# Side-chain requirements of a minibinder against a cyanobacterial FHA domain-containing protein

A surface that mixes hydrocarbon with charge sets a binder two tasks: to cover the nonpolar groups, and to do so without stranding charged ones away from water. The site considered here, on an FHA domain-containing protein from Cyanobacteriota, is such a surface, with helices and loops that place leucine, isoleucine and aromatic residues among acidic side chains. All structures are models, and every statement about binding rests on a computed assessment of the interface, not on measurement.

Target sequence: MVSSHFFSADSDQRSGTAPKSPGGSAIPVGIAPQTASPPWLLDTLFRNLSYDLEQVADIIDPILTAQNHCYRTDWYVQGIVADDRAFLSTNINADRAIQVTLCGTRWLLGQGRRCAVAMLQPGIADCHAALNFDSLQGFFLTDLGSDGGTWVNGRRLAPAQRHYLQDGDLIKLGSLRFEFLQQRCDQSVWHDA

Starting minibinder, 94 residues: PSELERELEEIEEELNEVDLEESDEKVLKQLQNIMKKLLNVYMKINKKKGKPPAKNPKKKEKSISRLVEYEAKLTKEDFKSFLKRDIDFLKGEA

Computed backbone of the complex, before any changes:
Amino acid sequence: MVSSHFFSADSDQRSGTAPKSPGGSAIPVGIAPQTASPPWLLDTLFRNLSYDLEQVADIIDPILTAQNHCYRTDWYVQGIVADDRAFLSTNINADRAIQVTLCGTRWLLGQGRRCAVAMLQPGIADCHAALNFDSLQGFFLTDLGSDGGTWVNGRRLAPAQRHYLQDGDLIKLGSLRFEFLQQRCDQSVWHDA
Amino acid sequence: PSELERELEEIEEELNEVDLEESDEKVLKQLQNIMKKLLNVYMKINKKKGKPPAKNPKKKEKSISRLVEYEAKLTKEDFKSFLKRDIDFLKGEA
């Protein structure tokens, strides 16, 4: 029942590859917070949102109350979108504490140490699935050839099939079920004052 | 300096006067008040840029305080350092 969480600093910090290099390399996993100093959610939110106080303030309540939107499971991954960037908030870890990734476009899900969301259950592969963000089309999920399979709303994904997600989608990796939630930070909309 | 730059310098002086050797409760309350002032400056900058006015600014201040309380382990030194970085960022936006 309880997932053991590997939150690791193994996000390509070796060999001179920076885990936060924007756009230049295909970073295979999200940036693990254990190598970031400090690991505070507030600091991570400010960095992810370019110190936009209004966006940070607007996303805090959705992050803190995400569990209330889980009607079928105890677990969630919340995709948060700000302009053309995205990051994740999740409670899938050993402590059930809320954790936030840095901004990125691809997060691995599975048992492996490189996964942004570690799931230590039988039937889940080391690199079981990938959650991706495309700035034009949104979040999509791809099964990476897992033996245990990946399902969205009861339908199994074909390997490498991109499945675009909606808020509230039920995802199953092997025997683990969680809900995908989506939250967009308010964009500035110019109004006549 | 602009009106907003002067306001940020005053807030920075207030931050520098926070005595970390006082009780944790008093220090954290002072730092939270400074954060409230910075949120107000942020809203003024947005208004000058023609951005929509912040919705429910008191709720936004409360949300930030809730996250700080959720973390529960934020030290007053880390909080003070964070506010200094936030002031410096807002000076560039002013």

The binder meets the target mainly through its third and fourth helices. Each mutant is compared with the reference, the best design up to that point. Mutations are always in the binder, and target residues are identified as such.

## 1. Ser63 to Gln and Leu67 to Phe

Mutating Ser63 to Gln and Leu67 to Phe is predicted to be deleterious. In the reference, both helix 3 residues touch target Ile60, and Leu67 also meets target Leu41 and Leu42. The mutant cannot be placed reliably on the target. Larger side chains may crowd this patch, although neither mutation can be blamed individually.

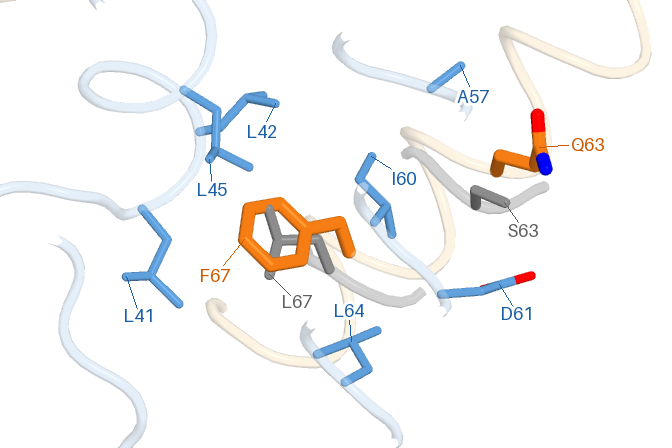
Ser63 to Gln and Leu67 to Phe near target Leu41, Leu42 and Ile60, with old side chains in gray, new ones in orange and target residues in blue. Dashes in these pictures mark polar contacts in a single prediction; the description keeps to bonds found in a majority of the models.

## 2. Pro52 to Tyr and Phe89 to Glu

Computed binding goes down when Pro52 to Tyr is combined with Phe89 to Glu. Pro52, in a loop, originally rests against target His191, and Phe89, in helix 4, against target Tyr51. Trading an aromatic contact for a carboxylate could be costly, but the mutant's binding mode is uncertain and the loop mutation may also contribute.

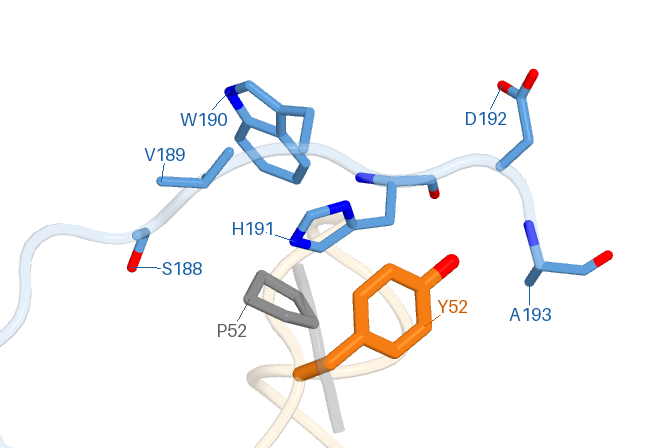
Pro52 to Tyr, overlaid on the reference pose near target Trp190 and His191.

## 3. Arg66 to Gly

The Arg66 to Gly mutant is expected to be a much weaker binder. From helix 3, the arginine forms a salt bridge with target Asp61 and lies against target Leu64. Glycine can supply neither interaction and tends to destabilize helices, which may explain why no dependable complex emerges.

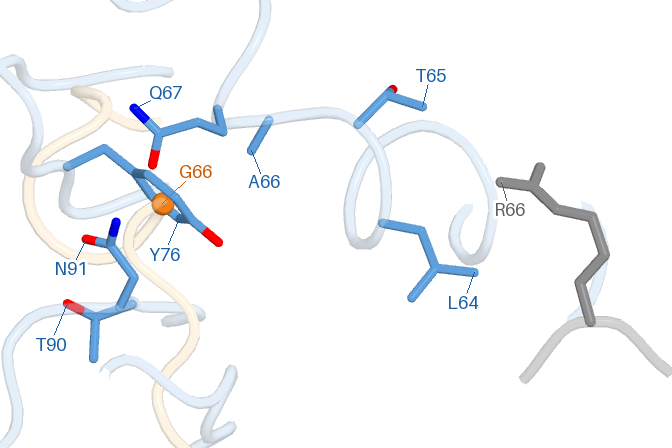
Arg66 to Gly, overlaid on the reference pose near target Leu64 and Thr65.

## 4. Leu74 to Arg

Leu74 to Arg is predicted to be beneficial, and this mutant becomes the reference. The helix 3 leucine touches target Trp40, whereas arginine hydrogen-bonds to the backbone of target Pro38. Binder Tyr42 also gains a hydrogen bond to the backbone of target Leu53. A long hydrogen-bond donor appears to suit position 74 better than a purely nonpolar group.

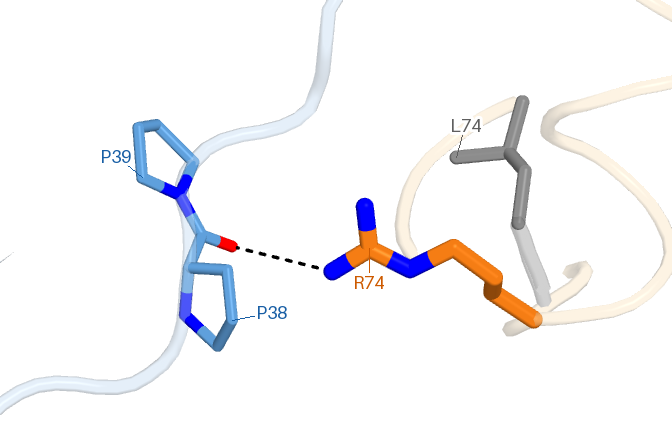
Leu74 to Arg beside target Pro38 and Pro39, with the previous binder overlaid on the new pose.

## 5. Glu71 to Leu and Arg85 to Glu

Together, Glu71 to Leu and Arg85 to Glu are predicted to be damaging. In the reference, Glu71 on helix 3 lies against target Trp40 and Leu41, hydrogen-bonding to the former and to the backbone of the latter. Arg85 on helix 4 pairs with target Asp43, though it also lies near target Arg47. The mutant has no well-defined placement; lost hydrogen bonds, repulsion from target Asp43, or both could be responsible.

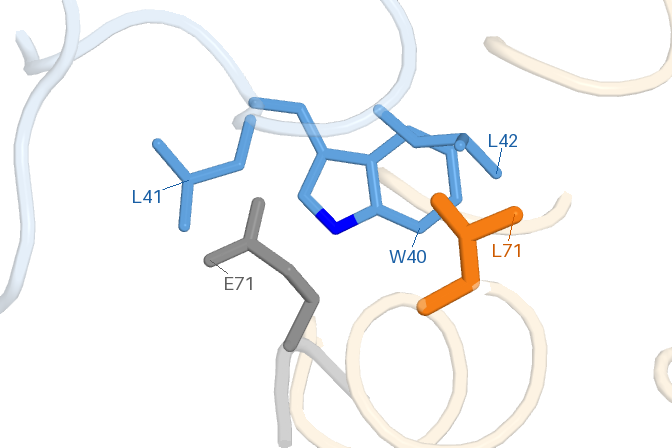
Glu71 to Leu, overlaid on the reference pose beside target Trp40, Leu41 and Leu42.

## 6. Met43 to Asn

Met43 to Asn is predicted to be neutral and is not retained. This helix 2 methionine has no persistent target contact, and asparagine only grazes target Leu53. Elsewhere, binder Asp78 gains contact with target Trp40 and binder Arg74 loses its bond to target Pro38, with little apparent net effect.

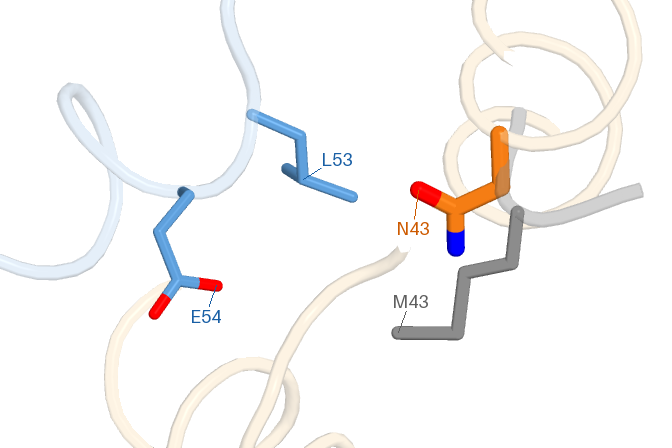
Met43 to Asn near target Leu53 and Glu54.

## 7. Glu71 to Phe

With Glu71 mutated to Phe, the design is predicted to bind more weakly. A phenyl ring cannot reproduce the glutamate's hydrogen bonds to target Trp40 and Leu41, and extra nonpolar surface apparently does not compensate. The model is too uncertain to assign new contacts.

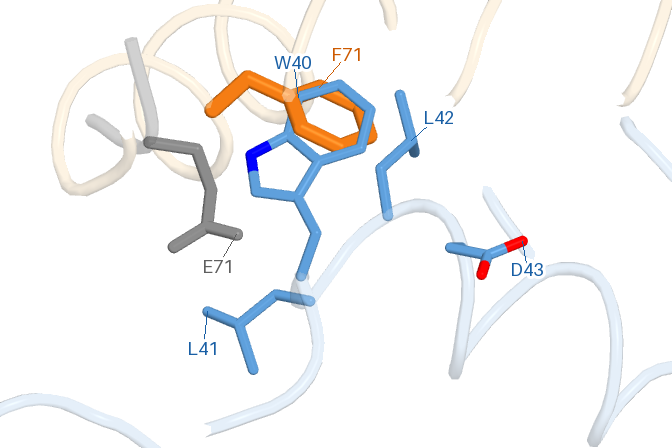
Glu71 to Phe, overlaid on the reference pose near target Trp40, Leu41, Leu42 and Asp43.

## 8. Leu67 to Lys

Leu67 to Lys is predicted to be severely deleterious. Leucine sits among target Leu41, Leu42 and Ile60, where lysine would presumably have to bury its charge without a partner. No reliable bound arrangement is found for the mutant.

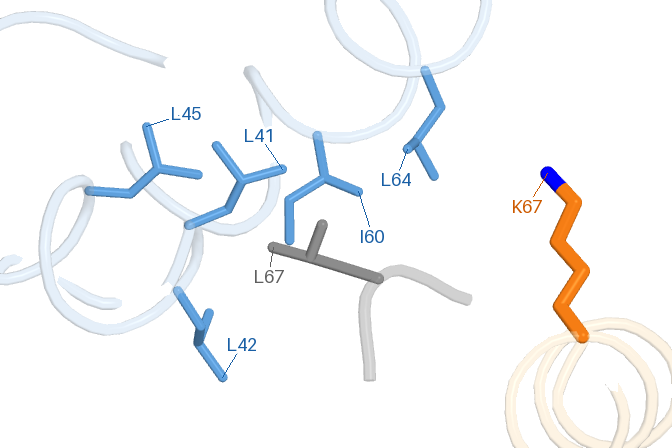
Leu67 to Lys, overlaid on the reference pose among target Leu41, Leu42 and Ile60.

## 9. Leu39 to Tyr and Glu71 to Phe

Pairing Leu39 to Tyr with Glu71 to Phe is expected to give a weaker binder. On helix 2, Tyr39 keeps the leucine's contact with target Leu53 and adds a hydrogen bond to target Glu54, but Phe71 has no lasting partner. The binder shifts: its Leu67 reaches target Val56, while its Lys60 loses target Glu54 and Ala57. Since Phe71 is unfavorable alone, it is the likelier cause.

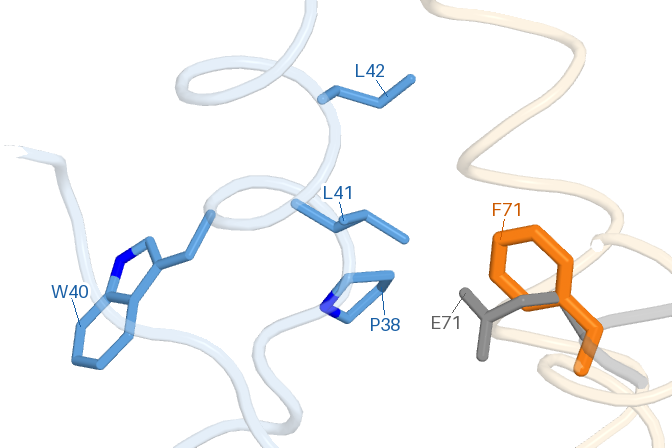
Glu71 to Phe near target Pro38, Trp40, Leu41 and Leu42.

## 10. Glu71 to Leu

Computed binding goes down with Glu71 to Leu alone. The mutant's position on the target is unresolved, but leucine, like phenylalanine, lacks the carboxylate that bonds to target Trp40 and Leu41. Their shared outcome suggests that lost polarity matters more than the bulk of a ring.

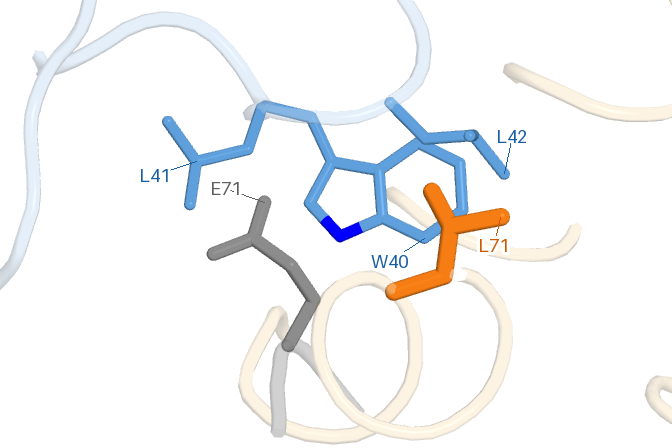
The single Glu71 to Leu mutation, overlaid on the reference pose with target Trp40, Leu41 and Leu42.

## 11. Ile64 to Phe and Thr75 to Ser

The mutant carrying Ile64 to Phe and Thr75 to Ser is predicted to bind much more tightly, and both mutations enter the reference. Ile64, on helix 3, touches target Leu53, Ala57 and Ile60. Phenylalanine keeps the last two and extends to target Leu42, Phe46 and Val56. Other contacts rearrange, with binder Met35 now meeting target Leu42. Loop position 75 has no regular partner before or after, so better filling of the hydrophobic patch is the probable explanation, although Phe64 is not tested alone.

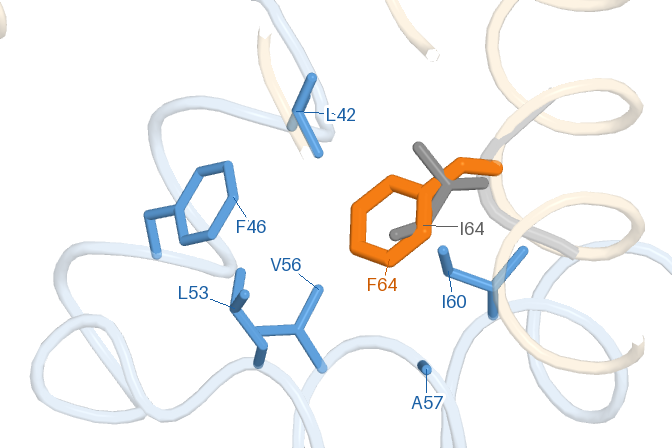
Ile64 to Phe among target Leu42, Phe46, Leu53, Val56, Ala57 and Ile60.

## 12. Met35 to Leu and Glu71 to Ile

Met35 to Leu with Glu71 to Ile is predicted to be highly damaging. Position 35, on helix 2, loses target Leu42. Ile71 touches that residue but cannot make the glutamate's hydrogen bonds to the backbone of target Leu41 and Leu42. The binder moves, and its Phe64 also parts from target Leu42. This fits the other nonpolar replacements of Glu71, though Leu35 may share responsibility.

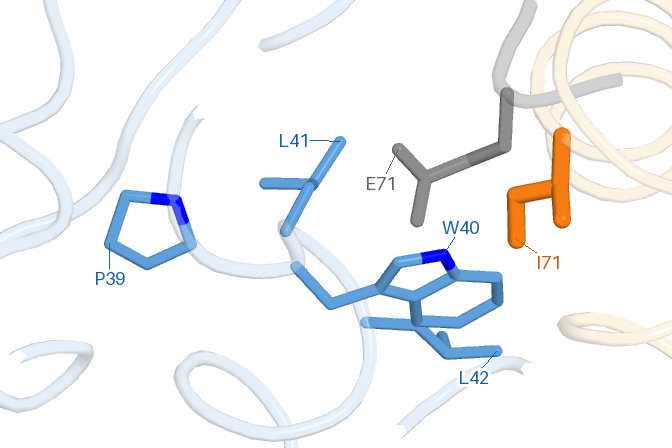
Glu71 to Ile beside target Pro39, Trp40, Leu41 and Leu42.

## 13. Asp86 to Leu

Computed binding goes up sharply with Asp86 to Leu, which is carried forward. The helix 4 aspartate makes no sustained target contact, whereas leucine settles against target Tyr51. On helix 2, binder Leu39 regains target Leu53, and binder Tyr42 exchanges target Phe46 and Tyr51 for target Asp52. The gain plausibly comes from covering an aromatic ring while removing a negative charge near an acidic surface.

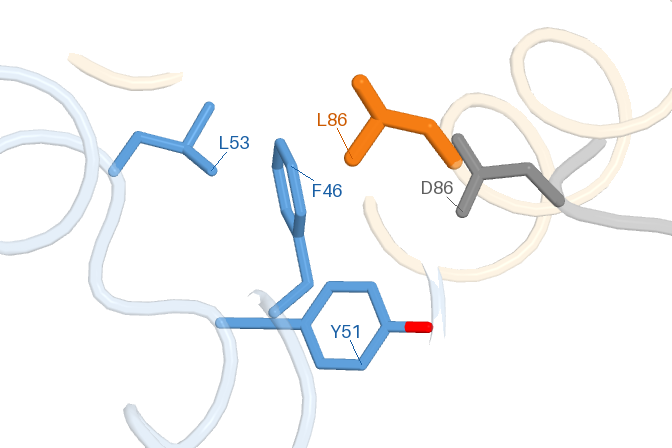
Asp86 to Leu near target Phe46, Tyr51 and Leu53.

## 14. Ser81 to Gln

Ser81 to Gln leaves computed binding essentially unchanged, so the reference stands. Neither side chain at this helix 4 position engages the target consistently, which probably accounts for the indifference.

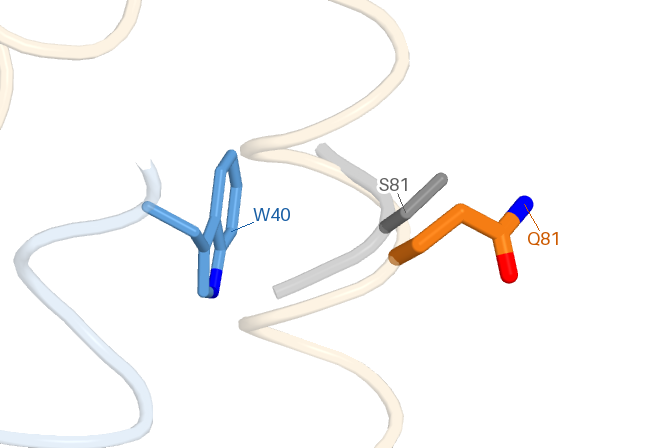
Ser81 to Gln, shown with target Trp40.

## 15. Phe64 to Tyr and Phe82 to Tyr

Phe64 to Tyr and Phe82 to Tyr are together predicted to be tolerated, without advantage, and are not kept. Tyr64 preserves the phenylalanine's contacts, adds target Leu42 and hydrogen-bonds to the backbone of target Leu53. On helix 4, Tyr82 retains target Leu42 and Phe46 and adds target Asp43. Binder Leu86, however, loses target Tyr51. That loss, or the cost of desolvating hydroxyl groups, may offset the additions.

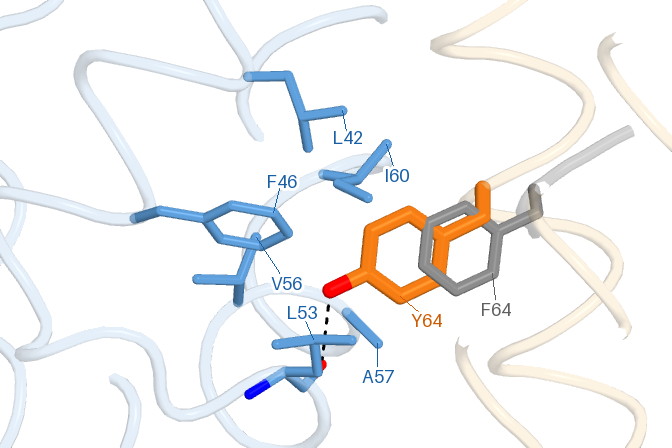
Phe64 to Tyr among target Leu42, Phe46, Leu53 and Ile60.

## 16. Ala54 to Tyr

Mutation of Ala54 to Tyr is predicted to be neutral, and alanine stays. Either residue in this binder loop touches target Glu54, and the larger ring finds no additional partner.

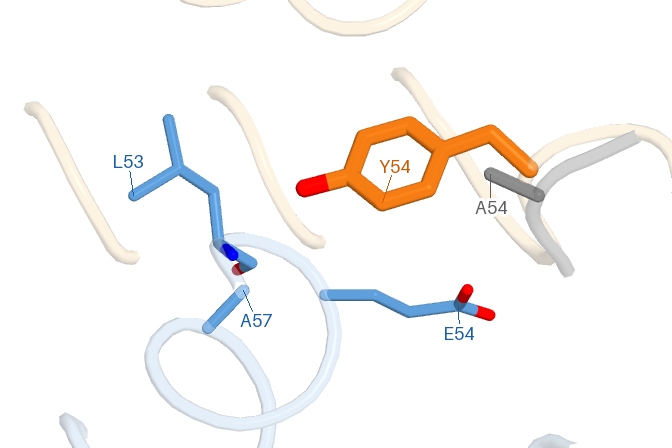
Binder Ala54 to Tyr near target Leu53, Glu54 and Ala57.

## What the target asks of a binder

The best design of the series carries Ile64 to Phe, Leu74 to Arg, Thr75 to Ser and Asp86 to Leu. Its interface is modelled with confidence, and it is expected to be a much stronger binder than the starting design.

Final sequence: PSELERELEEIEEELNEVDLEESDEKVLKQLQNIMKKLLNVYMKINKKKGKPPAKNPKKKEKSFSRLVEYEAKRSKEDFKSFLKRLIDFLKGEA

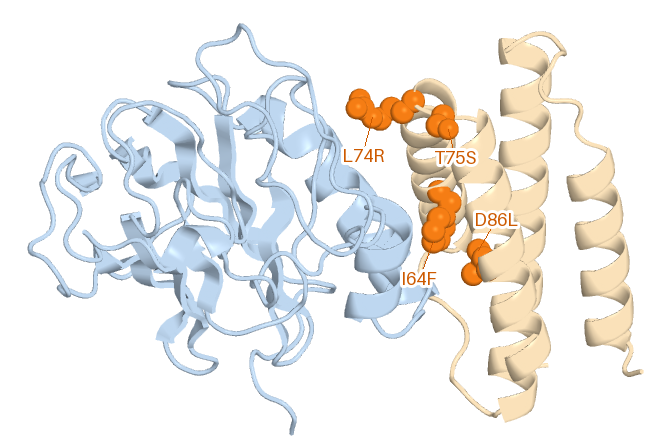
The final complex, with the target in pale blue, the binder in pale orange and side chains that differ from the start as orange spheres.

The predictions favor a well-filled hydrophobic center. This means an aromatic ring at binder position 64 against target Phe46, Leu53, Val56, Ala57 and Ile60, with leucine at 67 beside it. Helix 4 extends the surface with an aromatic residue at 82, over target Leu42 and Phe46, and nonpolar residues at 86 and 89, against target Tyr51.

Around this center, the models favor polar partners for the target's acids. In the final complex, binder Lys60, Arg66, Arg74 and Arg85 pair with target Asp58, Asp61, Asp95 and Asp43, respectively, and binder Tyr42 hydrogen-bonds to target Asp52. Glutamate is preferred at binder position 71 over every nonpolar replacement tried, although the final model shows it only touching target Leu42, so its earlier hydrogen bonds may not be the whole explanation.

The changes to avoid, according to the predictions, are a charge at 67, glycine at 66 and a hydrophobic residue at 71. The substitutions examined at binder positions 43, 54 and 81 make little computed difference.